# Substitutions in a minibinder against a Streptomyces chromosome segregation ATPase

A lone phenylalanine sits among the leucines of a helix in the target, a chromosome segregation ATPase from Streptomyces (the sequence may represent one domain). A 92-residue minibinder was modelled against this helix and the surfaces around it. All structures and binding effects described here came from computation, and none was measured.

Target sequence: MADNSPKRKAVQSEERPKWVPLREDQHSELSTLARELMLSRARKTERITENTVIRLAVDLVLRHPELLVGDTEDDLRTNMLGRFEQLLERERELLAGGAGEEPGESQ

Starting binder: GRPLTPQEERDRRAQIIASMLIALAIGYIGLEALRRAPPENRPRAARFARRALEIGRRMIENAAAPADAPFVFLRANDRDDPSLWDRVLRDF

Computed backbone of the complex, before any changes:
């Protein structure tokens, strides 16, 4: 074991690790989600943390740059809210699709 | 009160955008878990998907929280792992 470790030194710029600033409420929600994800899996072969959730989110965005549509913050917010409404509709369809019926017959 | 400096305004904007991206990705993670779940695990995956969507919606609704809210720092993984998505979602 090394005896002269005066470190705990913060990672300098140009170093490999990066730090993501999160509000405390965001961190709390991510920690809750990570716990729920861990508990929801049938096999618990990997530890799931909020870092895991963030890495999945980054991977998703990098694979789907069309999620970053918008010239302004307001454009991005509007697009992301619209996509979230689509996710809510997809959830409803997936849950109803287990019944196998055509939900659009009353269309 | 006081106006934010240009750097502080850029940081606030970046944080808001990151929050919205994370929230949207959380929603997609939830739906993918439900879509992939074998029939015996579907109730568990459905509960996770509902919870993920609830958390994601709340994060988007809260994305414009004041910049003076306390931050914590989370170390990002600096190694790309293209199989992480499949490994985490495979076990539903």
């Amino acid at each position: 074991m090394a005896d002269n470790s005066p470190k705990r030194k913060a990672v300098q710029s140009e170093e490999r690790p990066k730090w993501v600033p999160l509000r405390e409420d965001q961190h709390s929600e991510l920690s809750t989600l990570a716990r729920e994800l861990m508990l929801s899996r049938a096999r618990k072969t990997e530890r799931i943390t909020e870092n895991t959730v963030i890495r999945l989110a980054v991977d998703l965005v990098l694979r789907h740059p069309e999620l970053l549509v918008g010239d302004t913050e307001d454009d991005l917010r509007t697009n992301m809210l619209g996509r979230f409404e689509q996710l809510l509709e997809r959830e409803r369809e997936l849950l109803a699709g287990g019944a196998g019926e055509e939900p659009g017959e009353s269309q | 009160g006081r106006p934010l400096t240009p750097q502080e305004e850029r940081d606030r904007r970046a944080q808001i955008i990151a929050s919205m991206l994370i929230a949207l990705a959380i929603g997609y993670i939830g739906l993918e878990a439900l879509r992939r779940a074998p029939p015996e695990n579907r109730p568990r995956a459905a509960r996770f998907a509902r919870r993920a969507l609830e958390i994601g919606r709340r994060m988007i609704e809260n994305a414009a929280a004041p910049a003076d809210a306390p931050f914590v720092f989370l170390r990002a993984n600096d190694r790309d792992d293209p199989s992480l998505w499949d490994r985490v979602l495979r076990d539903f």

That phenylalanine, target F84, touched the binder's first and second helices. A short binder strand paired with target V20 and L22, and the third helix reached the region around target R41. Each step was made on the current lead, the best design up to that point, and compared with it.

## Step 1: A63W and V88E

With A63W and V88E, the design was likely a poorer binder than the starting one, which remained the lead. Binder A63, in a loop, had made a backbone hydrogen bond to target R23. Binder V88, in the third helix, had rested against target L37, I48 and L56.

The variant could not be placed reliably, so its contacts were unknown. Burying a charge among those hydrophobic residues could be costly, as could crowding the loop with tryptophan, but the effects were not separated.

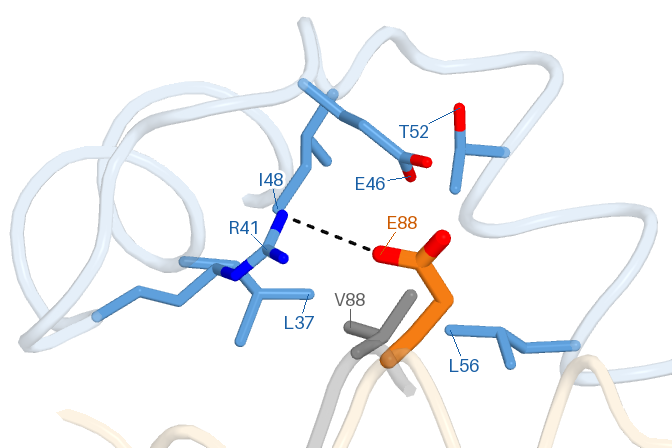
V88E near target L37, I48 and L56, with the old side chain gray, the new one orange and target residues blue. Throughout, dashed lines are the polar contacts of just the one model drawn; only those that persist from model to model count as bonds in the text.

## Step 2: L31Y and D91V

L31Y with D91V appeared inconsequential for predicted binding, and the pair was not kept. In the first helix, tyrosine preserved the leucine's contacts with target L87 and R90 and exchanged E91 for L94.

In the third helix, valine gave up the aspartate's salt bridges to target R41 and R43 and its hydrogen bond to T45. It still touched target R41 and held the backbone hydrogen bond with A42. The salt bridges may have contributed little, unless the tyrosine compensated for them.

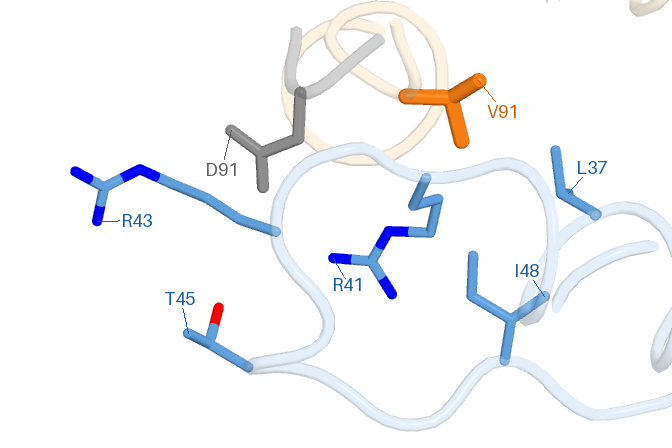
D91V beside target R41, R43 and T45.

## Step 3: A76G

Here A76G kept modelled binding steady, and alanine stayed. This loop residue lost its packing against target K18 but retained their backbone hydrogen bond. Such a bond needs no side chain, which probably explains the tolerance.

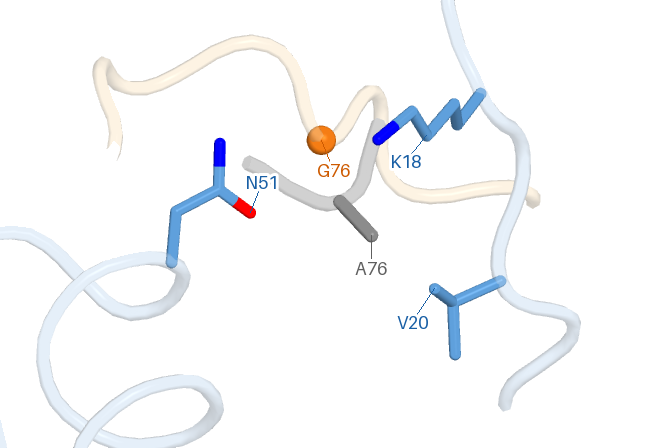
A76G with target K18, V20 and N51.

## Step 4: D80P

The D80P variant was predicted to be better able to bind the target and became the current lead. The aspartate, in the loop before the third helix, had lain close to another negative charge, target D59. Proline instead settled against target L62, and neighbouring binder D81 gained a backbone hydrogen bond to target D59.

Relief of repulsion was a plausible cause. Proline also offers a nonpolar ring and restricts the backbone, either of which may have helped.

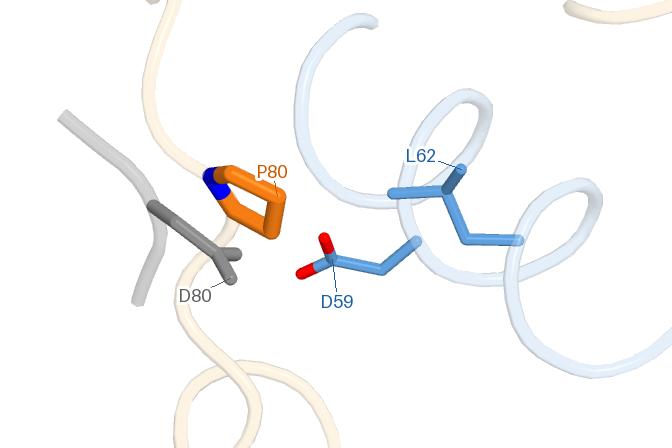
D80P next to target D59 and L62.

## Step 5: D91W

Compared with the current lead, D91W produced looser computed binding and was set aside. Tryptophan lay against target L37, R41 and I48, but lost the salt bridge to R41 and the hydrogen bonds with A42, R43 and T45.

Valine had removed the same charge in step 2 without an evident penalty, while keeping the backbone bond to target A42. The likelier problem was therefore a large ring disturbing the fit between the two backbones.

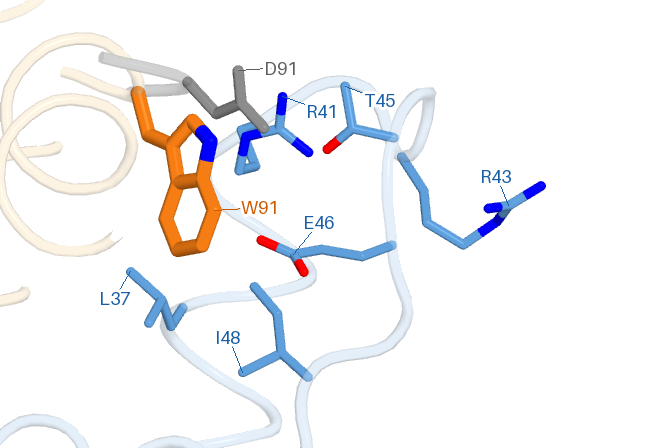
D91W among target L37, R41, R43 and I48.

## Step 6: I16R

Predicted binding after I16R was on par with that of the current lead, which was retained. In the first helix, isoleucine had only grazed target E73, whereas arginine formed a salt bridge with it. Binder R12 meanwhile lost its own bridge to that glutamate, so one ion pair seems simply to have replaced another.

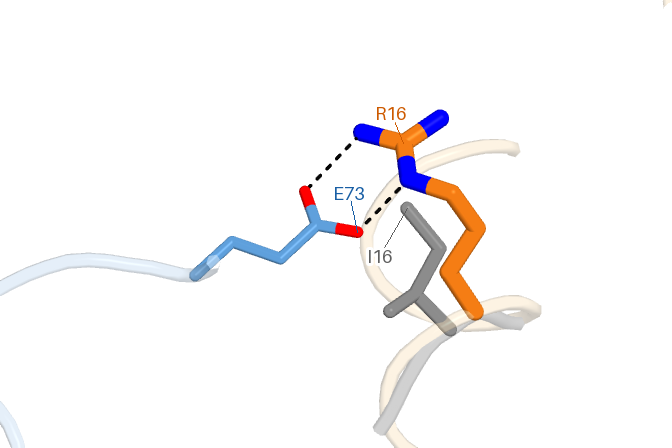
I16R beside target E73.

## Step 7: F73V

F73V gave a binder likely on par with the current lead and was not carried forward. The phenylalanine, on the binder's strand, had covered target W19 and P21, while valine made only slight contact with W19. Valine is well suited to strands, which may have offset the lost aromatic packing.

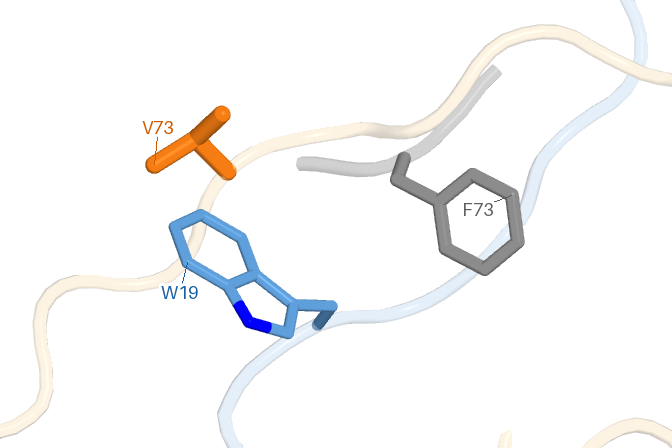
F73V near target W19, with the old binder laid onto the new pose.

## Step 8: I60K

I60K appeared detrimental to predicted binding, so isoleucine stayed. From the second helix it had nestled against target L81 and F84. No dependable arrangement emerged for the lysine variant. A reasonable inference is that this hydrophobic patch could not repay the cost of stripping water from a charged amine.

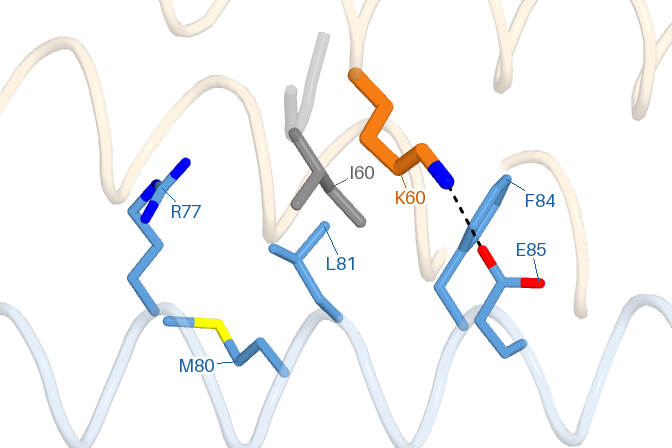
I60K with target M80, L81 and F84.

## Step 9: F71L

Here F71L raised computed binding by a large margin, and it joined D80P in the current lead. In the loop before the strand, phenylalanine had contacted target L22, whereas leucine leaned on target R23.

The first helix also gained contacts: binder A14 met target P21, and binder Q15 and I22 met target L22. The smaller side chain may have let that helix close onto the target's strand, an example of how a substitution can act through its neighbours.

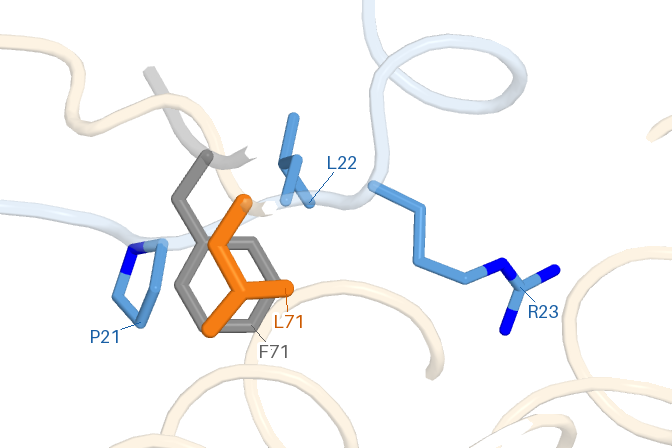
F71L alongside target P21, L22 and R23.

## Step 10: N77W

The N77W variant was expected to be just as able to bind the target, and the lead stood. This loop asparagine had no consistent partner, while tryptophan lay against target R55. Aromatic rings can pair favorably with arginine, but any benefit may have been cancelled as binder V72 lost its packing with target L22.

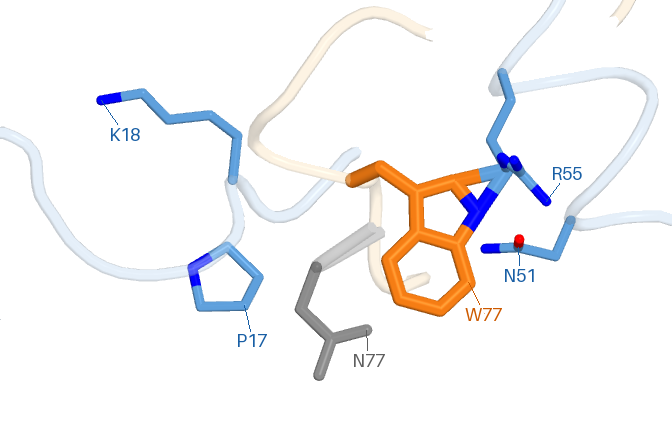
N77W near target K18, N51 and R55.

## Step 11: A69E

Set against the current lead, A69E produced equivalent modelled binding and was not adopted. The loop alanine had touched target R23, whereas glutamate sat near the like charge of target E24. The contacts did not explain why this was tolerated, though water can screen charges on a loop.

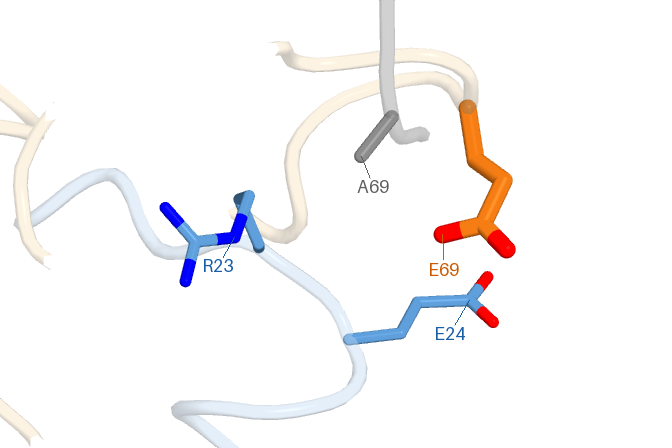
A69E beside target R23 and E24.

## Step 12: A23G and I26A

Predicted binding after A23G and I26A was far better than that of the current lead, and both were carried forward. Each shrank a side chain in the first helix. Binder position 23 only brushed target F84 before and after, while position 26 kept target L33 and lost V53.

Elsewhere, binder E61 reached target L81, binder N77 made a backbone hydrogen bond to target N51, and binder D78 met target K18, although some hydrophobic contacts disappeared. A slimmer helix may have allowed the whole binder to seat differently. Neither substitution was tested alone, so the gain belonged to the pair.

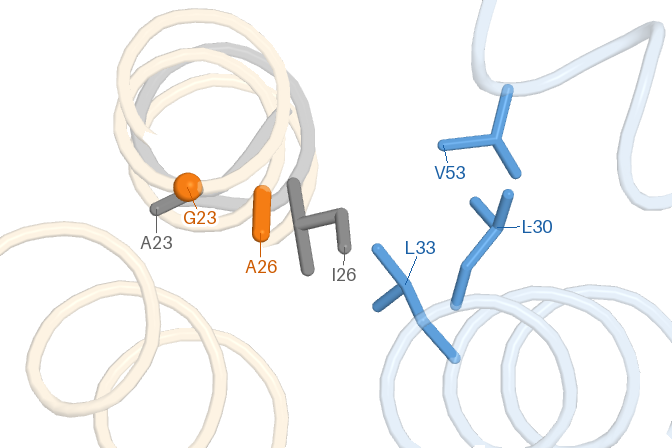
I26A and A23G with target L30, L33 and V53.

## Step 13: R57L and L74I

With R57L and L74I, the binder was likely level with the current lead, and neither was kept. In the second helix, leucine maintained contact with target F84 but gave up the arginine's salt bridge to target E85. On the strand, isoleucine preserved the backbone bond with target V20 and contact with H27, adding L22 and I54. The effects may have cancelled, or both may have been small.

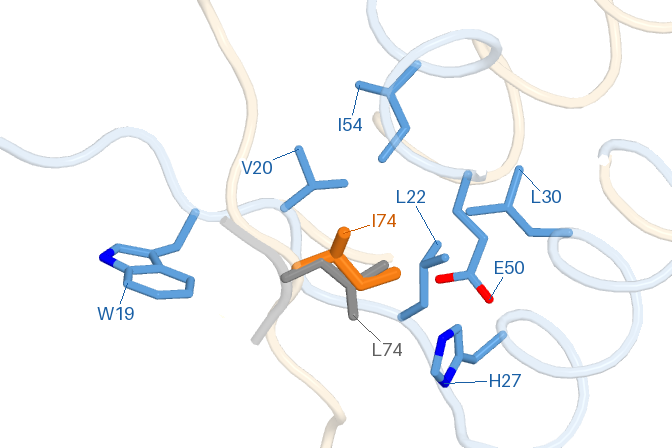
L74I among target V20, L22, H27 and I54.

## Step 14: R57K and R87F

Together, R57K and R87F appeared harmful to computed binding and were dropped. Lysine preserved the packing with target F84 and the salt bridge to E85. In the third helix, phenylalanine still touched target E46 but could not form the arginine's salt bridge with it.

That loss was the more obvious suspect, even though a like-charge approach to target R55 also disappeared. This step alone could not assign the blame.

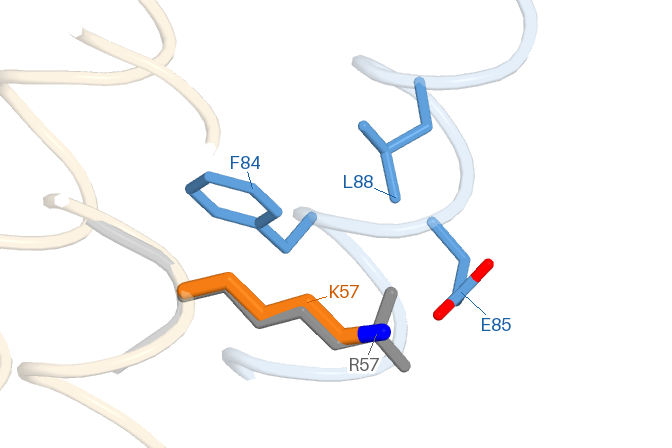
R57K near target F84, E85 and L88.

## Step 15: L21I and D78L

Here L21I and D78L held predicted binding steady, leaving the lead unchanged. In the first helix, isoleucine kept target V61 and L68 and added A57, suggesting that this hydrophobic surface accepted either shape. Binder loop position 78 touched target K18 as either aspartate or leucine, so its charge seemed dispensable.

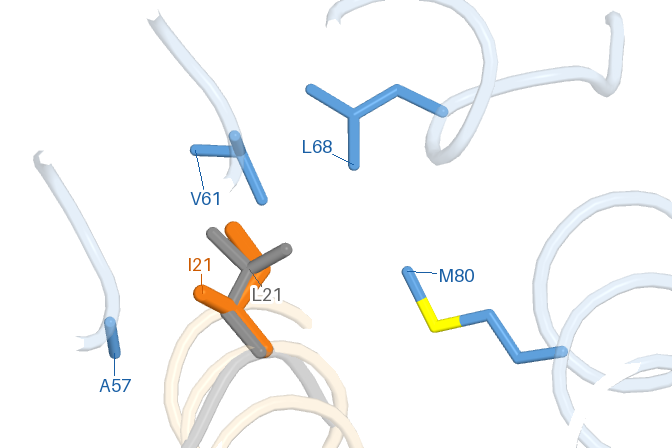
L21I with target A57, V61 and L68.

## Step 16: A65D

The A65D variant was predicted to bind the target just as well and was not retained. Both residues made a backbone hydrogen bond from this loop to target R23. Aspartate formed no salt bridge with that arginine, a reminder that nearby opposite charges do not always pair.

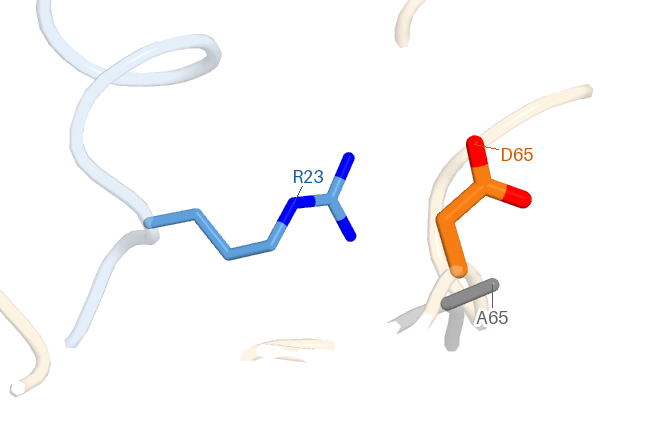
A65D next to target R23.

## Step 17: R57K

R57K alone produced computed binding equivalent to that of the current lead, so arginine stayed. Lysine again held target F84 and the bridge to E85, and also touched L88. Its neutrality here pointed to R87F as the probable source of the decline in step 14.

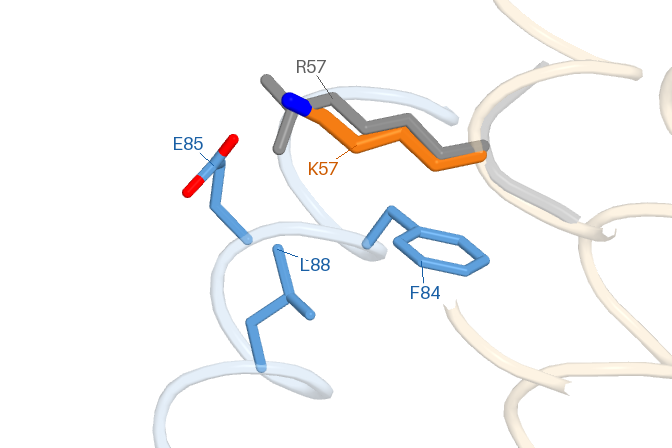
R57K beside target F84, E85 and L88.

## Step 18: P82Q

Modelled binding after P82Q matched that of the current lead, which again stood. Proline and glutamine each only skimmed target R63, and no other contacts changed. This loop position was probably too peripheral for the exchange to matter.

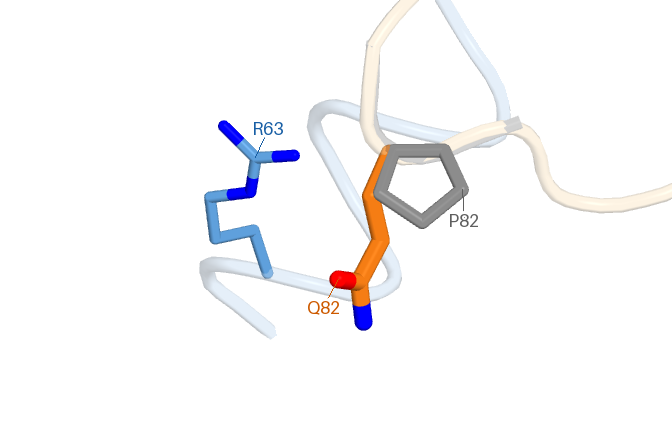
P82Q near target R63.

## Step 19: L21I and N77D

L21I with N77D gave a binder likely on par with the current lead, and the pair was not adopted. Isoleucine again added target A57 to V61 and L68. The loop aspartate kept the backbone hydrogen bond to target N51 but lost contact with R55, despite their opposite charges. As in step 10, the side chain at binder position 77 seemed to matter little.

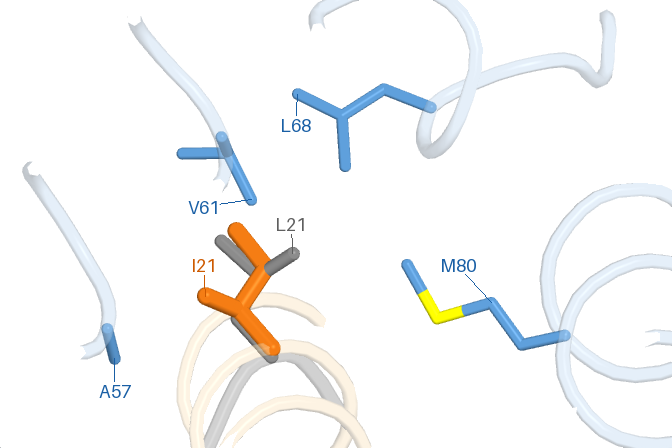
L21I among target A57, V61, L68 and M80.

## The final design

The best design overall was the lead from step 12, carrying A23G, I26A, F71L and D80P. It was predicted to bind far better than the starting design, and its interface was modelled with confidence.

Final binder: GRPLTPQEERDRRAQIIASMLIGLAAGYIGLEALRRAPPENRPRAARFARRALEIGRRMIENAAAPADAPLVFLRANDRPDPSLWDRVLRDF

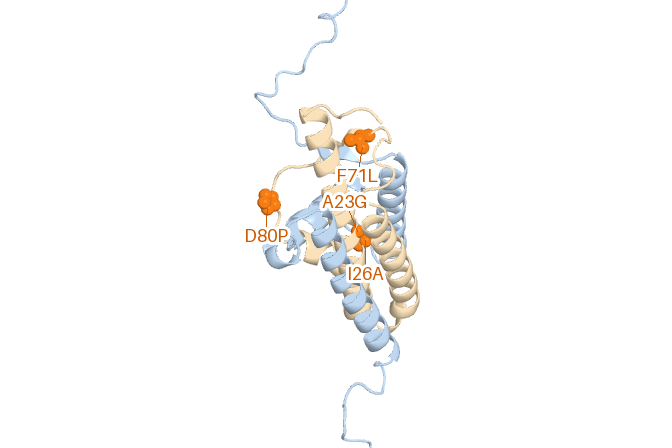
The whole final complex, with the target pale blue, the binder pale orange and the side chains that differ from the start as orange spheres.

## What this target wants from a binder

The predictions favored hydrophobic side chains against the target's helices. Binder I60 met target M80, L81 and F84, binder V88 met target L37 and I48, and either leucine or isoleucine at binder position 21 suited target V61 and L68. Introducing charge fared poorly at binder position 60, and possibly at 88, which was changed only in a pair.

Backbone hydrogen bonds joined binder V72, L74 and A76 to target L22, V20 and K18, and the side-chain changes tried along this stretch were tolerated. In the binder's third helix, the models favored keeping R87 opposite target E46, and a residue at position 91 compact enough to preserve the backbone bond with target A42.

The largest predicted gains came with smaller binder side chains: leucine at 71, and glycine at 23 together with alanine at 26. Proline was preferred to aspartate at binder position 80, beside target D59 and L62, while extra contacts at the periphery brought little. The predictions thus argued against charge in the hydrophobic patches, an acid facing target D59, and bulk where the two chains needed to approach closely.